The target is a MarR family winged helix-turn-helix transcriptional regulator from Veillonella, possibly one domain of the full protein. The site spans neighbouring helices, strands and loops, where arginines and serines surround a few hydrophobic side chains.

Target sequence: MSNYIKQWLSLRDKEREISAALEEALRGVSHGISVNEFYALYFLHKSESEELRISDLSQKIGLSLSATSRLLSRFETNCHVIERIACADDKRGIEVRLTQVGQDVLEEALKKVNEVLANYEADLL

The starting design, an 84-residue minibinder: SSNLSPEESARRIVDRLKAGEVIDADQYVYYVGPGAADDDETREMFSTLSEAERDLLADAMLRAAPPGDEDWIEFVRRYVRPVA

Computed backbone of the complex, before any changes:
Amino acid sequence: MSNYIKQWLSLRDKEREISAALEEALRGVSHGISVNEFYALYFLHKSESEELRISDLSQKIGLSLSATSRLLSRFETNCHVIERIACADDKRGIEVRLTQVGQDVLEEALKKVNEVLANYEADLL
Amino acid sequence: SSNLSPEESARRIVDRLKAGEVIDADQYVYYVGPGAADDDETREMFSTLSEAERDLLADAMLRAAPPGDEDWIEFVRRYVRPVA
């Protein structure tokens, strides 16, 4: 009989360990960003045209829309790392886009994230 | 760029609701910011709305609420239609 609970707890503990290491490393990026803020920048960067609807970003990060709203407000207040876009002809599709400042922050963050994740290569197989 | 004050953003949403528009959750995030920090700007956002306008907005925002988004519900209760 497989011990699925033990395997699940091992995965959970490792994810928590790696996330804590990422949070610590990201404190040195810009004015300090969270792991969820890093994920927001990353998913914007990987999207076509570096734009996403707010609800799509929420789903990709795994945050509620309210939590995503708070995250976006912090980005706008602190460093203008994102901008909100409405096409002149169509405002139904409110999107967010990564700015040049946001791209620079992400580049710095990726260096720190990759340094941390390299320590966990065997766990990421 | 945003040219609207918080009060103007809330007014615009209410005017669109009065005109019969259905407003989706992304637009509420953009104009109103459910889940925003507890500060004076958030408290002032709805200050120019009548009681009936606050009821209209609260009902619409609750209908647009994503499933399980407790902070969205709390935002409406705290700032849009405070309950005694």

Every structure and outcome here is computed, with nothing measured in a laboratory. Each step makes two substitutions in the running best, initially the starting design.

What happens when the binder takes p.Asp26His/p.Ala36Lys?

Result: Predicted binding is much weaker, with no reliable pose. Binder Asp26, in helix 2, originally forms a salt bridge with target Arg53 and hydrogen bonds with target Ser55. Histidine lacks that negative charge, while the new loop lysine puts positive charge near target Arg70. Either could be costly.

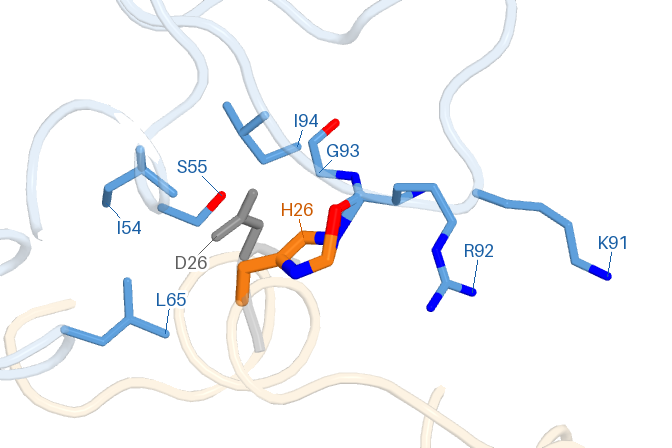
p.Asp26His near target Ile54 and Ser55, with the old side chain gray, the new one orange and target residues blue. Only one of the repeated predictions is pictured each time, with dashes for its possible hydrogen bonds; the text goes by what most predictions agree on, which may be fewer bonds.

How does p.Ala25Arg/p.Tyr30Glu fare?

Result: Predicted binding is far weaker, and the complex is uncertain. In helix 2, binder Tyr30 rests on target Arg84 and Ile94, and binder Ala25 grazes target Leu65. Both substitutions bring charge to hydrophobic neighbours, probably a poor match.

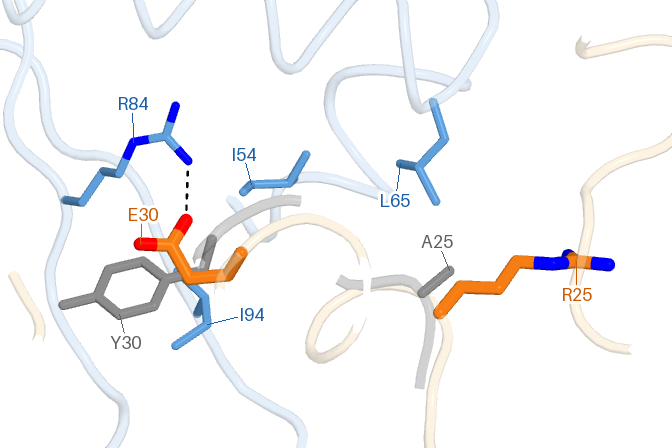
p.Ala25Arg/p.Tyr30Glu with target Ile54, Leu65, Arg84 and Ile94.

What about p.Ala25Met/p.Trp72Tyr?

Result: The model predicts weaker binding and cannot place the binder with confidence. Binder Trp72, in helix 5, lies against target Leu65, its backbone hydrogen-bonded to target Ser66. A smaller ring may cover the leucine less well, or methionine may crowd it.

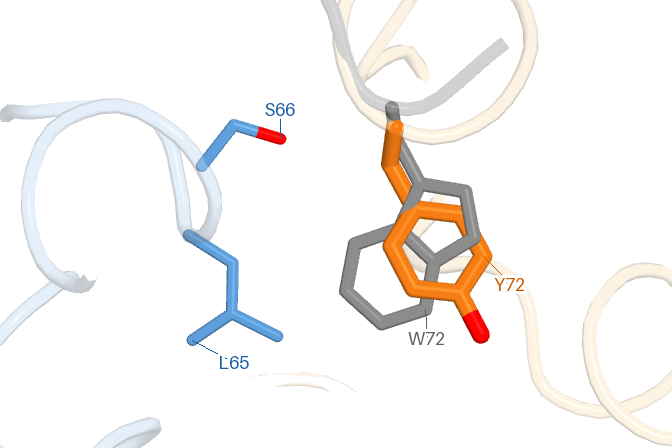
p.Trp72Tyr beside target Leu65 and Ser66.

What does p.Glu7Arg/p.Pro34Leu do?

Result: Predicted binding is about the same. Binder position 7, in helix 1, makes no lasting target contact either way. Binder Pro34, in helix 2, has a backbone hydrogen bond to target Ser69, whereas leucine only brushes target Ser66 and Arg70. Binder Gly33 takes over the bond, perhaps compensating, and binder Gln27 meets target Lys91. The pair is not kept.

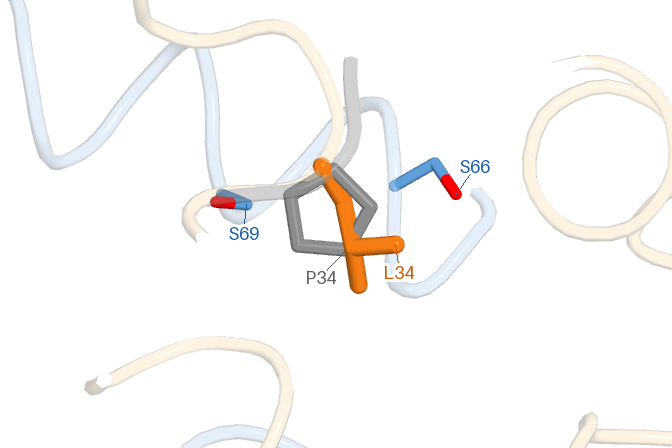
p.Pro34Leu near target Ser66 and Ser69.

And p.Val29Tyr/p.Pro34Leu?

Result: Binding is predicted to be much weaker, without a dependable pose. Binder Val29, in helix 2, nestles among target Ile54, Leu65 and Ser69. Since the leucine was tolerated in the previous pair, the likelier cause is a tyrosine too bulky for that space.

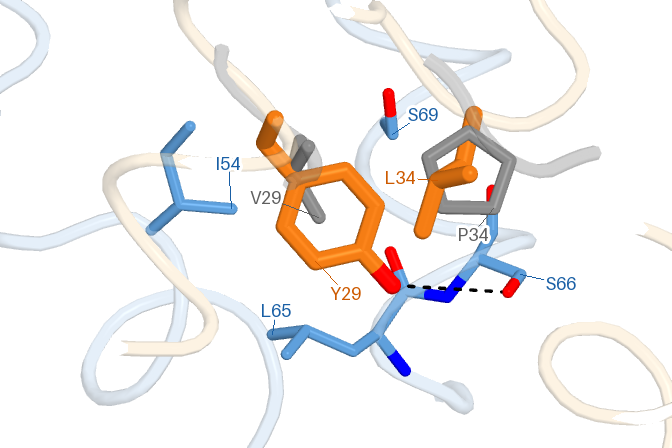
p.Val29Tyr/p.Pro34Leu with target Ile54, Leu65, Ser66 and Ser69.

Where does p.Ala25Val/p.Asp69Tyr lead?

Result: It leads to weaker predicted binding. Binder Asp69, in a loop, hydrogen-bonds to the backbone of target Leu65 and Ser66 and to that serine's side chain. Tyrosine trades these bonds for packing on target Ser64 and Leu65, while the valine makes only glancing contact. Binder Asp24 and Asp26 find new partners, but binder Pro34 and Pro66 lose theirs. The missing hydrogen bonds plausibly contribute.

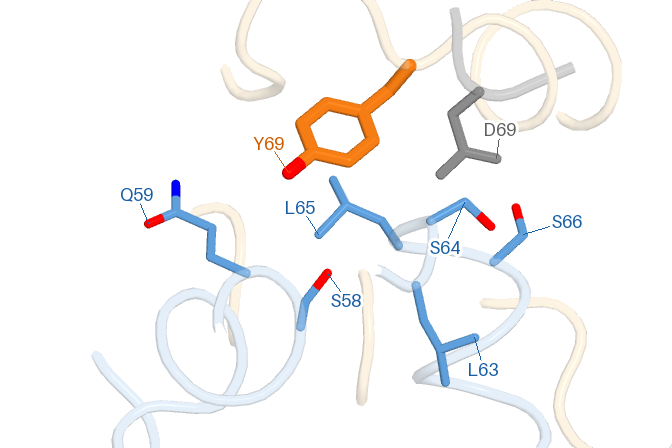
p.Asp69Tyr beside target Ser64, Leu65 and Ser66.

What follows from p.Tyr30Trp/p.Ala36Glu?

Result: Predicted binding is essentially unchanged. Binder Trp30 preserves the packing on target Arg84 and Ile94 and adds a backbone hydrogen bond to that arginine. Binder Glu36 merely skims target Arg70 and Ser73, and binder Asp26 gains contact with target Ile54. A larger ring apparently fits, but the running best stays.

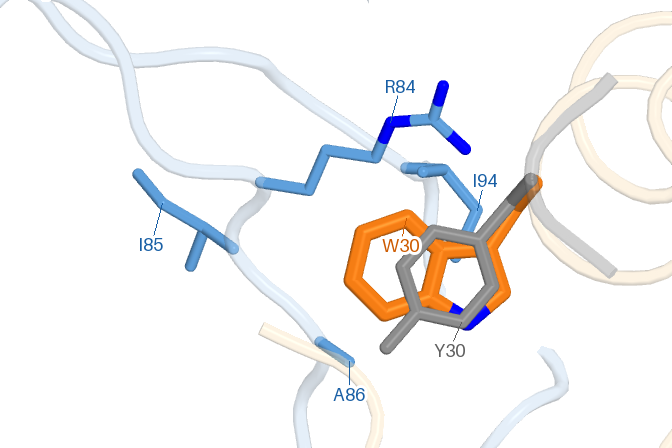
p.Tyr30Trp with target Arg84, Ala86 and Ile94.

How does the design respond to p.Asp26Trp/p.Asp71Asn?

Result: Much weaker binding is predicted, and no convincing pose emerges. Binder Asp26 pairs with target Arg53, and binder Asp71, in helix 5, with target Arg70. Neutral replacements can form neither salt bridge, and tryptophan may also be too large.

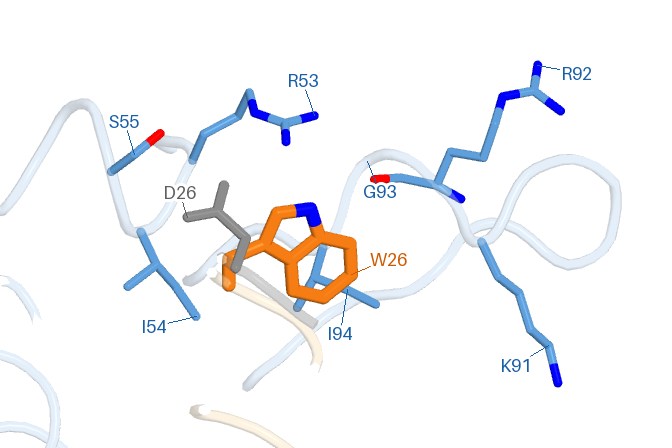
p.Asp26Trp, laid onto the earlier design's pose, near target Arg53, Ile54 and Ser55.

What comes of p.Asp69Asn/p.Trp72Ile?

Result: Predicted binding becomes far weaker, leaving the placement unresolved. Both original binder residues hold target Leu65 and Ser66. Backbone NH groups at the start of a helix generally favor a carboxylate over an amide, and isoleucine offers less surface than tryptophan, so both substitutions could matter.

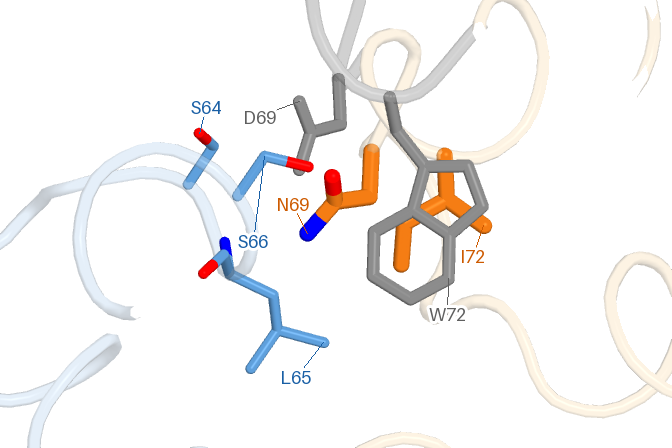
p.Asp69Asn/p.Trp72Ile beside target Ser64, Leu65 and Ser66.

What is the effect of p.Pro34Glu/p.Asp71Glu?

Result: Predicted binding is much stronger, and this becomes the running best. In place of proline's backbone bond, binder Glu34 packs against and hydrogen-bonds to target Ser69, and forms a salt bridge with target Arg84. Binder Glu71 retains the bridge to target Arg70 and adds packing on target Ser66. The backbones of binder Ser1 and Gly33 also bond to target Arg84 and Arg70, respectively. Long acidic side chains seem to suit these arginines, though their separate shares are unknown.

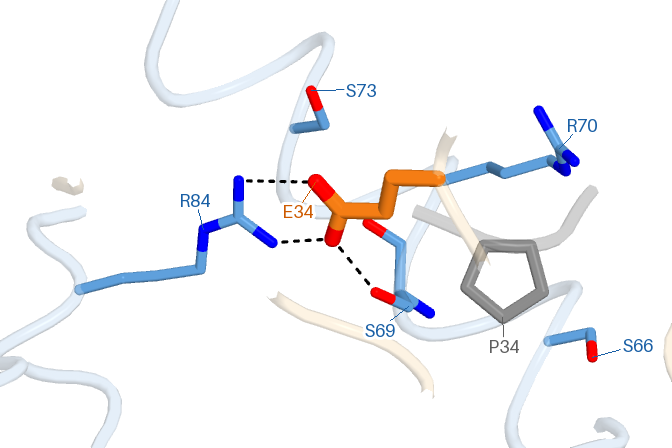
p.Pro34Glu with target Ser69, Arg70, Ser73 and Arg84.

What if the binder now takes p.Asp69Asn/p.Glu71Asp?

Result: The prediction is for far weaker binding, with no trustworthy pose. Binder position 69 loses the charge facing the backbone of target Leu65 and Ser66, while position 71 stays acidic but has less reach toward target Ser66 and Arg70. Aspartate served there in the starting design, which casts suspicion on the asparagine without isolating it.

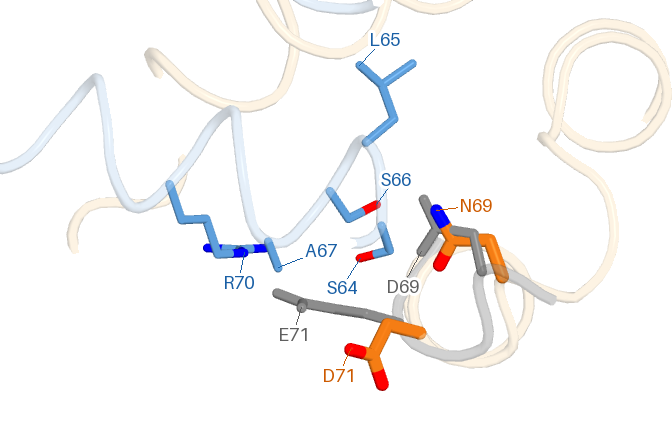
p.Asp69Asn/p.Glu71Asp, laid onto the earlier design's pose, near target Leu65, Ser66 and Arg70.

How about p.Tyr30Phe/p.Pro66Asp?

Result: Predicted binding is much weaker, and the arrangement is in doubt. Phenylalanine keeps the ring that meets target Arg84 and Ile94, dropping only the hydroxyl. Binder Pro66, in a loop, leans on target Leu65, and aspartate may both loosen that loop and mismatch the leucine.

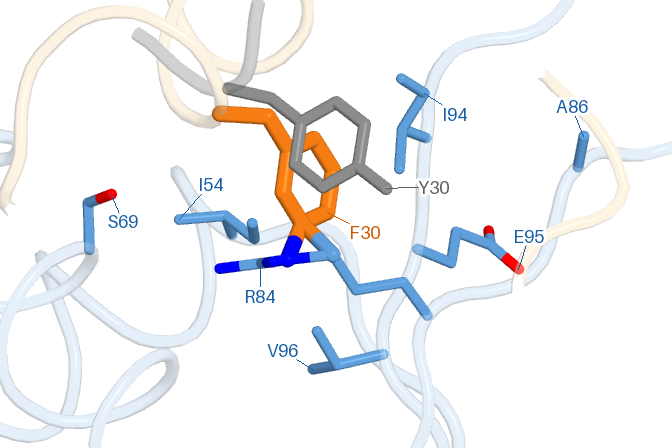
p.Tyr30Phe with target Ile54, Arg84 and Ile94.

What does p.Asp26Ser/p.Tyr30Pro bring?

Result: It brings far weaker predicted binding and no settled pose. Serine cannot replace binder Asp26's salt bridge to target Arg53. Proline removes the ring lying on target Arg84 and Ile94 and may distort binder helix 2.

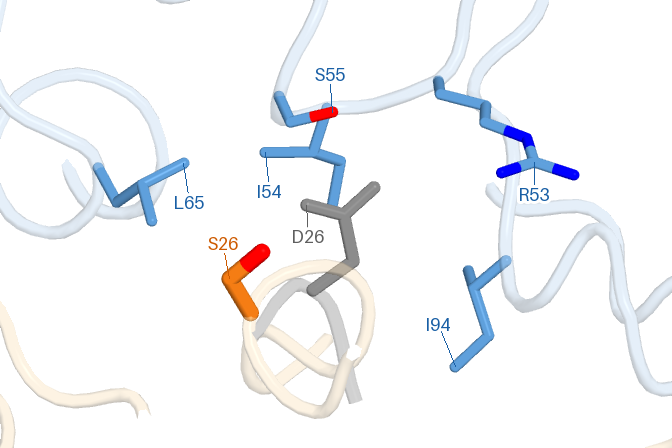
p.Asp26Ser near target Arg53, Ile54 and Ser55.

What happens with p.Glu7Arg/p.Tyr28Leu?

Result: Binding is predicted to be stronger, and both substitutions join the running best. Neither binder position, in helices 1 and 2 respectively, touches the target consistently before or after. Contacts do not explain the gain; an effect on the binder's own fold is one possibility.

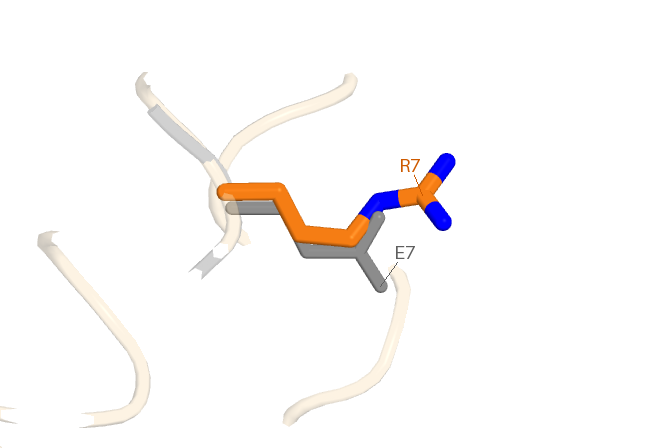
p.Glu7Arg, with no target residue close enough to be drawn.

How does p.Ala25Met/p.Asp69Gln turn out?

Result: Predicted binding is far weaker, and the model finds no secure placement. Glutamine is longer than binder Asp69 and uncharged, so it may disrupt the hydrogen bonds to target Leu65 and Ser66. Methionine replaces an alanine that just grazes that leucine and could also interfere.

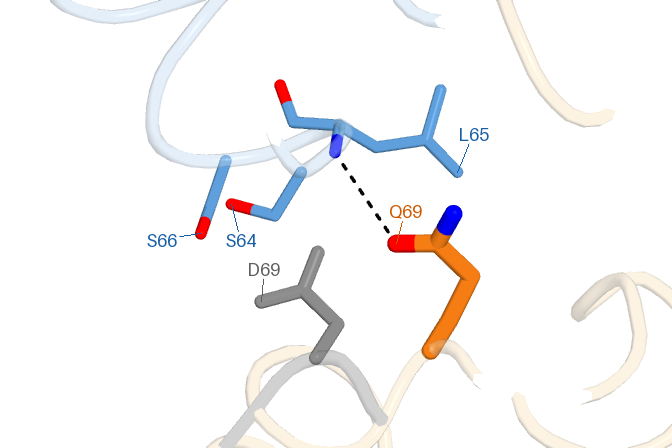
p.Asp69Gln beside target Ser64, Leu65 and Ser66.

And what of p.Ala25Val/p.Glu34Arg?

Result: Much weaker binding is predicted. Binder Val25 now packs on target Leu65. Binder Arg34 lies against target Ser69 and Ser73 and pairs with target Glu76, but gives up glutamate's bonds to target Ser69, Arg70 and Arg84. Binder Gly33 also loses its bond to target Arg70, while binder Tyr30 gains contacts. The new salt bridge seems not to repay the lost network, although valine may contribute.

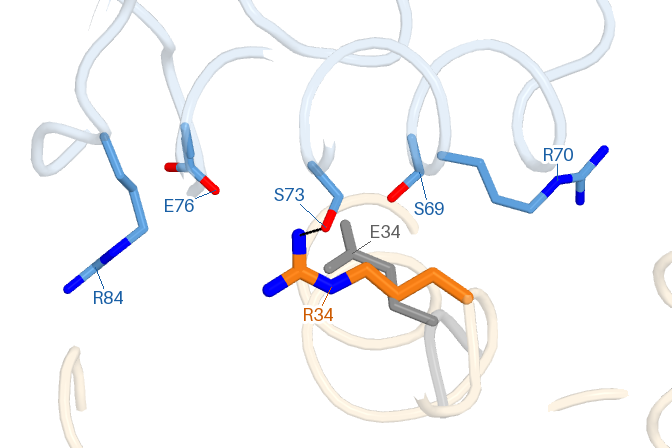
p.Glu34Arg with target Ser69, Arg70, Glu76 and Arg84.

What does p.Gln27Phe/p.Phe75Tyr change?

Result: Predicted binding is weaker. Binder Phe27, in helix 2, sits on target Gly93 and Ile94 just as glutamine does, and binder position 75, in helix 5, still only skirts target Arg70. Binder Glu71 loses packing against that arginine, but the contacts otherwise explain little.

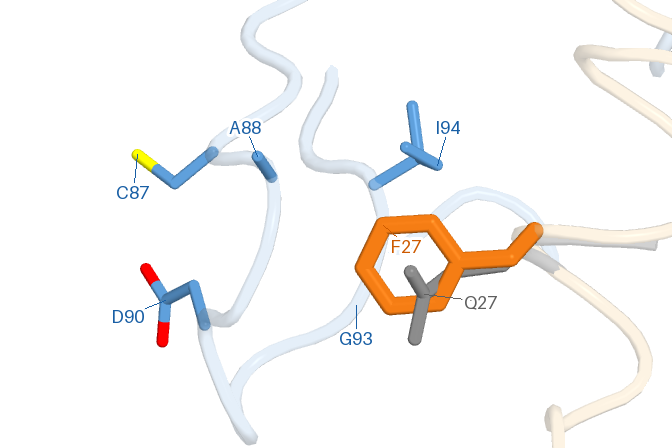
p.Gln27Phe near target Gly93 and Ile94.

The best design overall carries p.Glu7Arg/p.Tyr28Leu/p.Pro34Glu/p.Asp71Glu. Its predicted binding is much stronger than the starting design's, and its interface is modelled with confidence.

Final sequence: SSNLSPRESARRIVDRLKAGEVIDADQLVYYVGEGAADDDETREMFSTLSEAERDLLADAMLRAAPPGDEEWIEFVRRYVRPVA

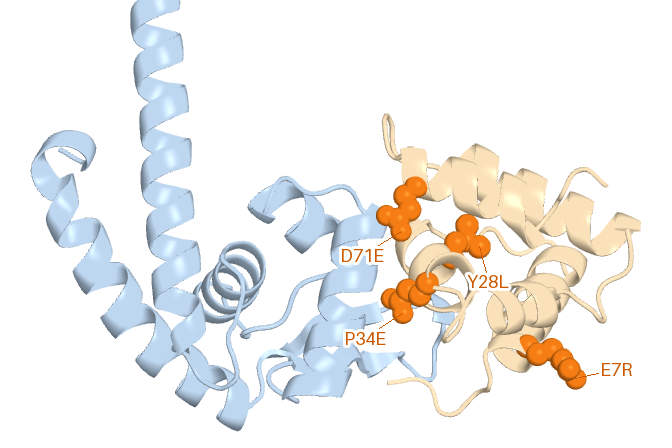
The final complex, with the target pale blue, the binder pale orange and side chains that differ from the start as orange spheres.

So what does this target want? Bearing in mind that substitutions came in pairs, the predictions favor acidic side chains facing its arginines: binder Asp24 and Asp26 at target Arg53, binder Glu34 at target Arg84, and binder Glu71 at target Arg70. They also favor binder Asp69 against the backbone of target Leu65 and Ser66.

Between these polar anchors, the predictions favor close packing: compact binder Val29, along with binder Pro66 and Trp72, around target Leu65, and tyrosine or tryptophan at binder position 30 over target Arg84 and Ile94. Binder Gln27 and Tyr31 also cover that isoleucine.

The changes to avoid are those that accompany weaker predicted binding: removing the carboxylate at binder position 26 or 69, reversing the charge at 34, enlarging 25 or 29, shrinking 72, or exchanging the ring at 30 for glutamate or proline.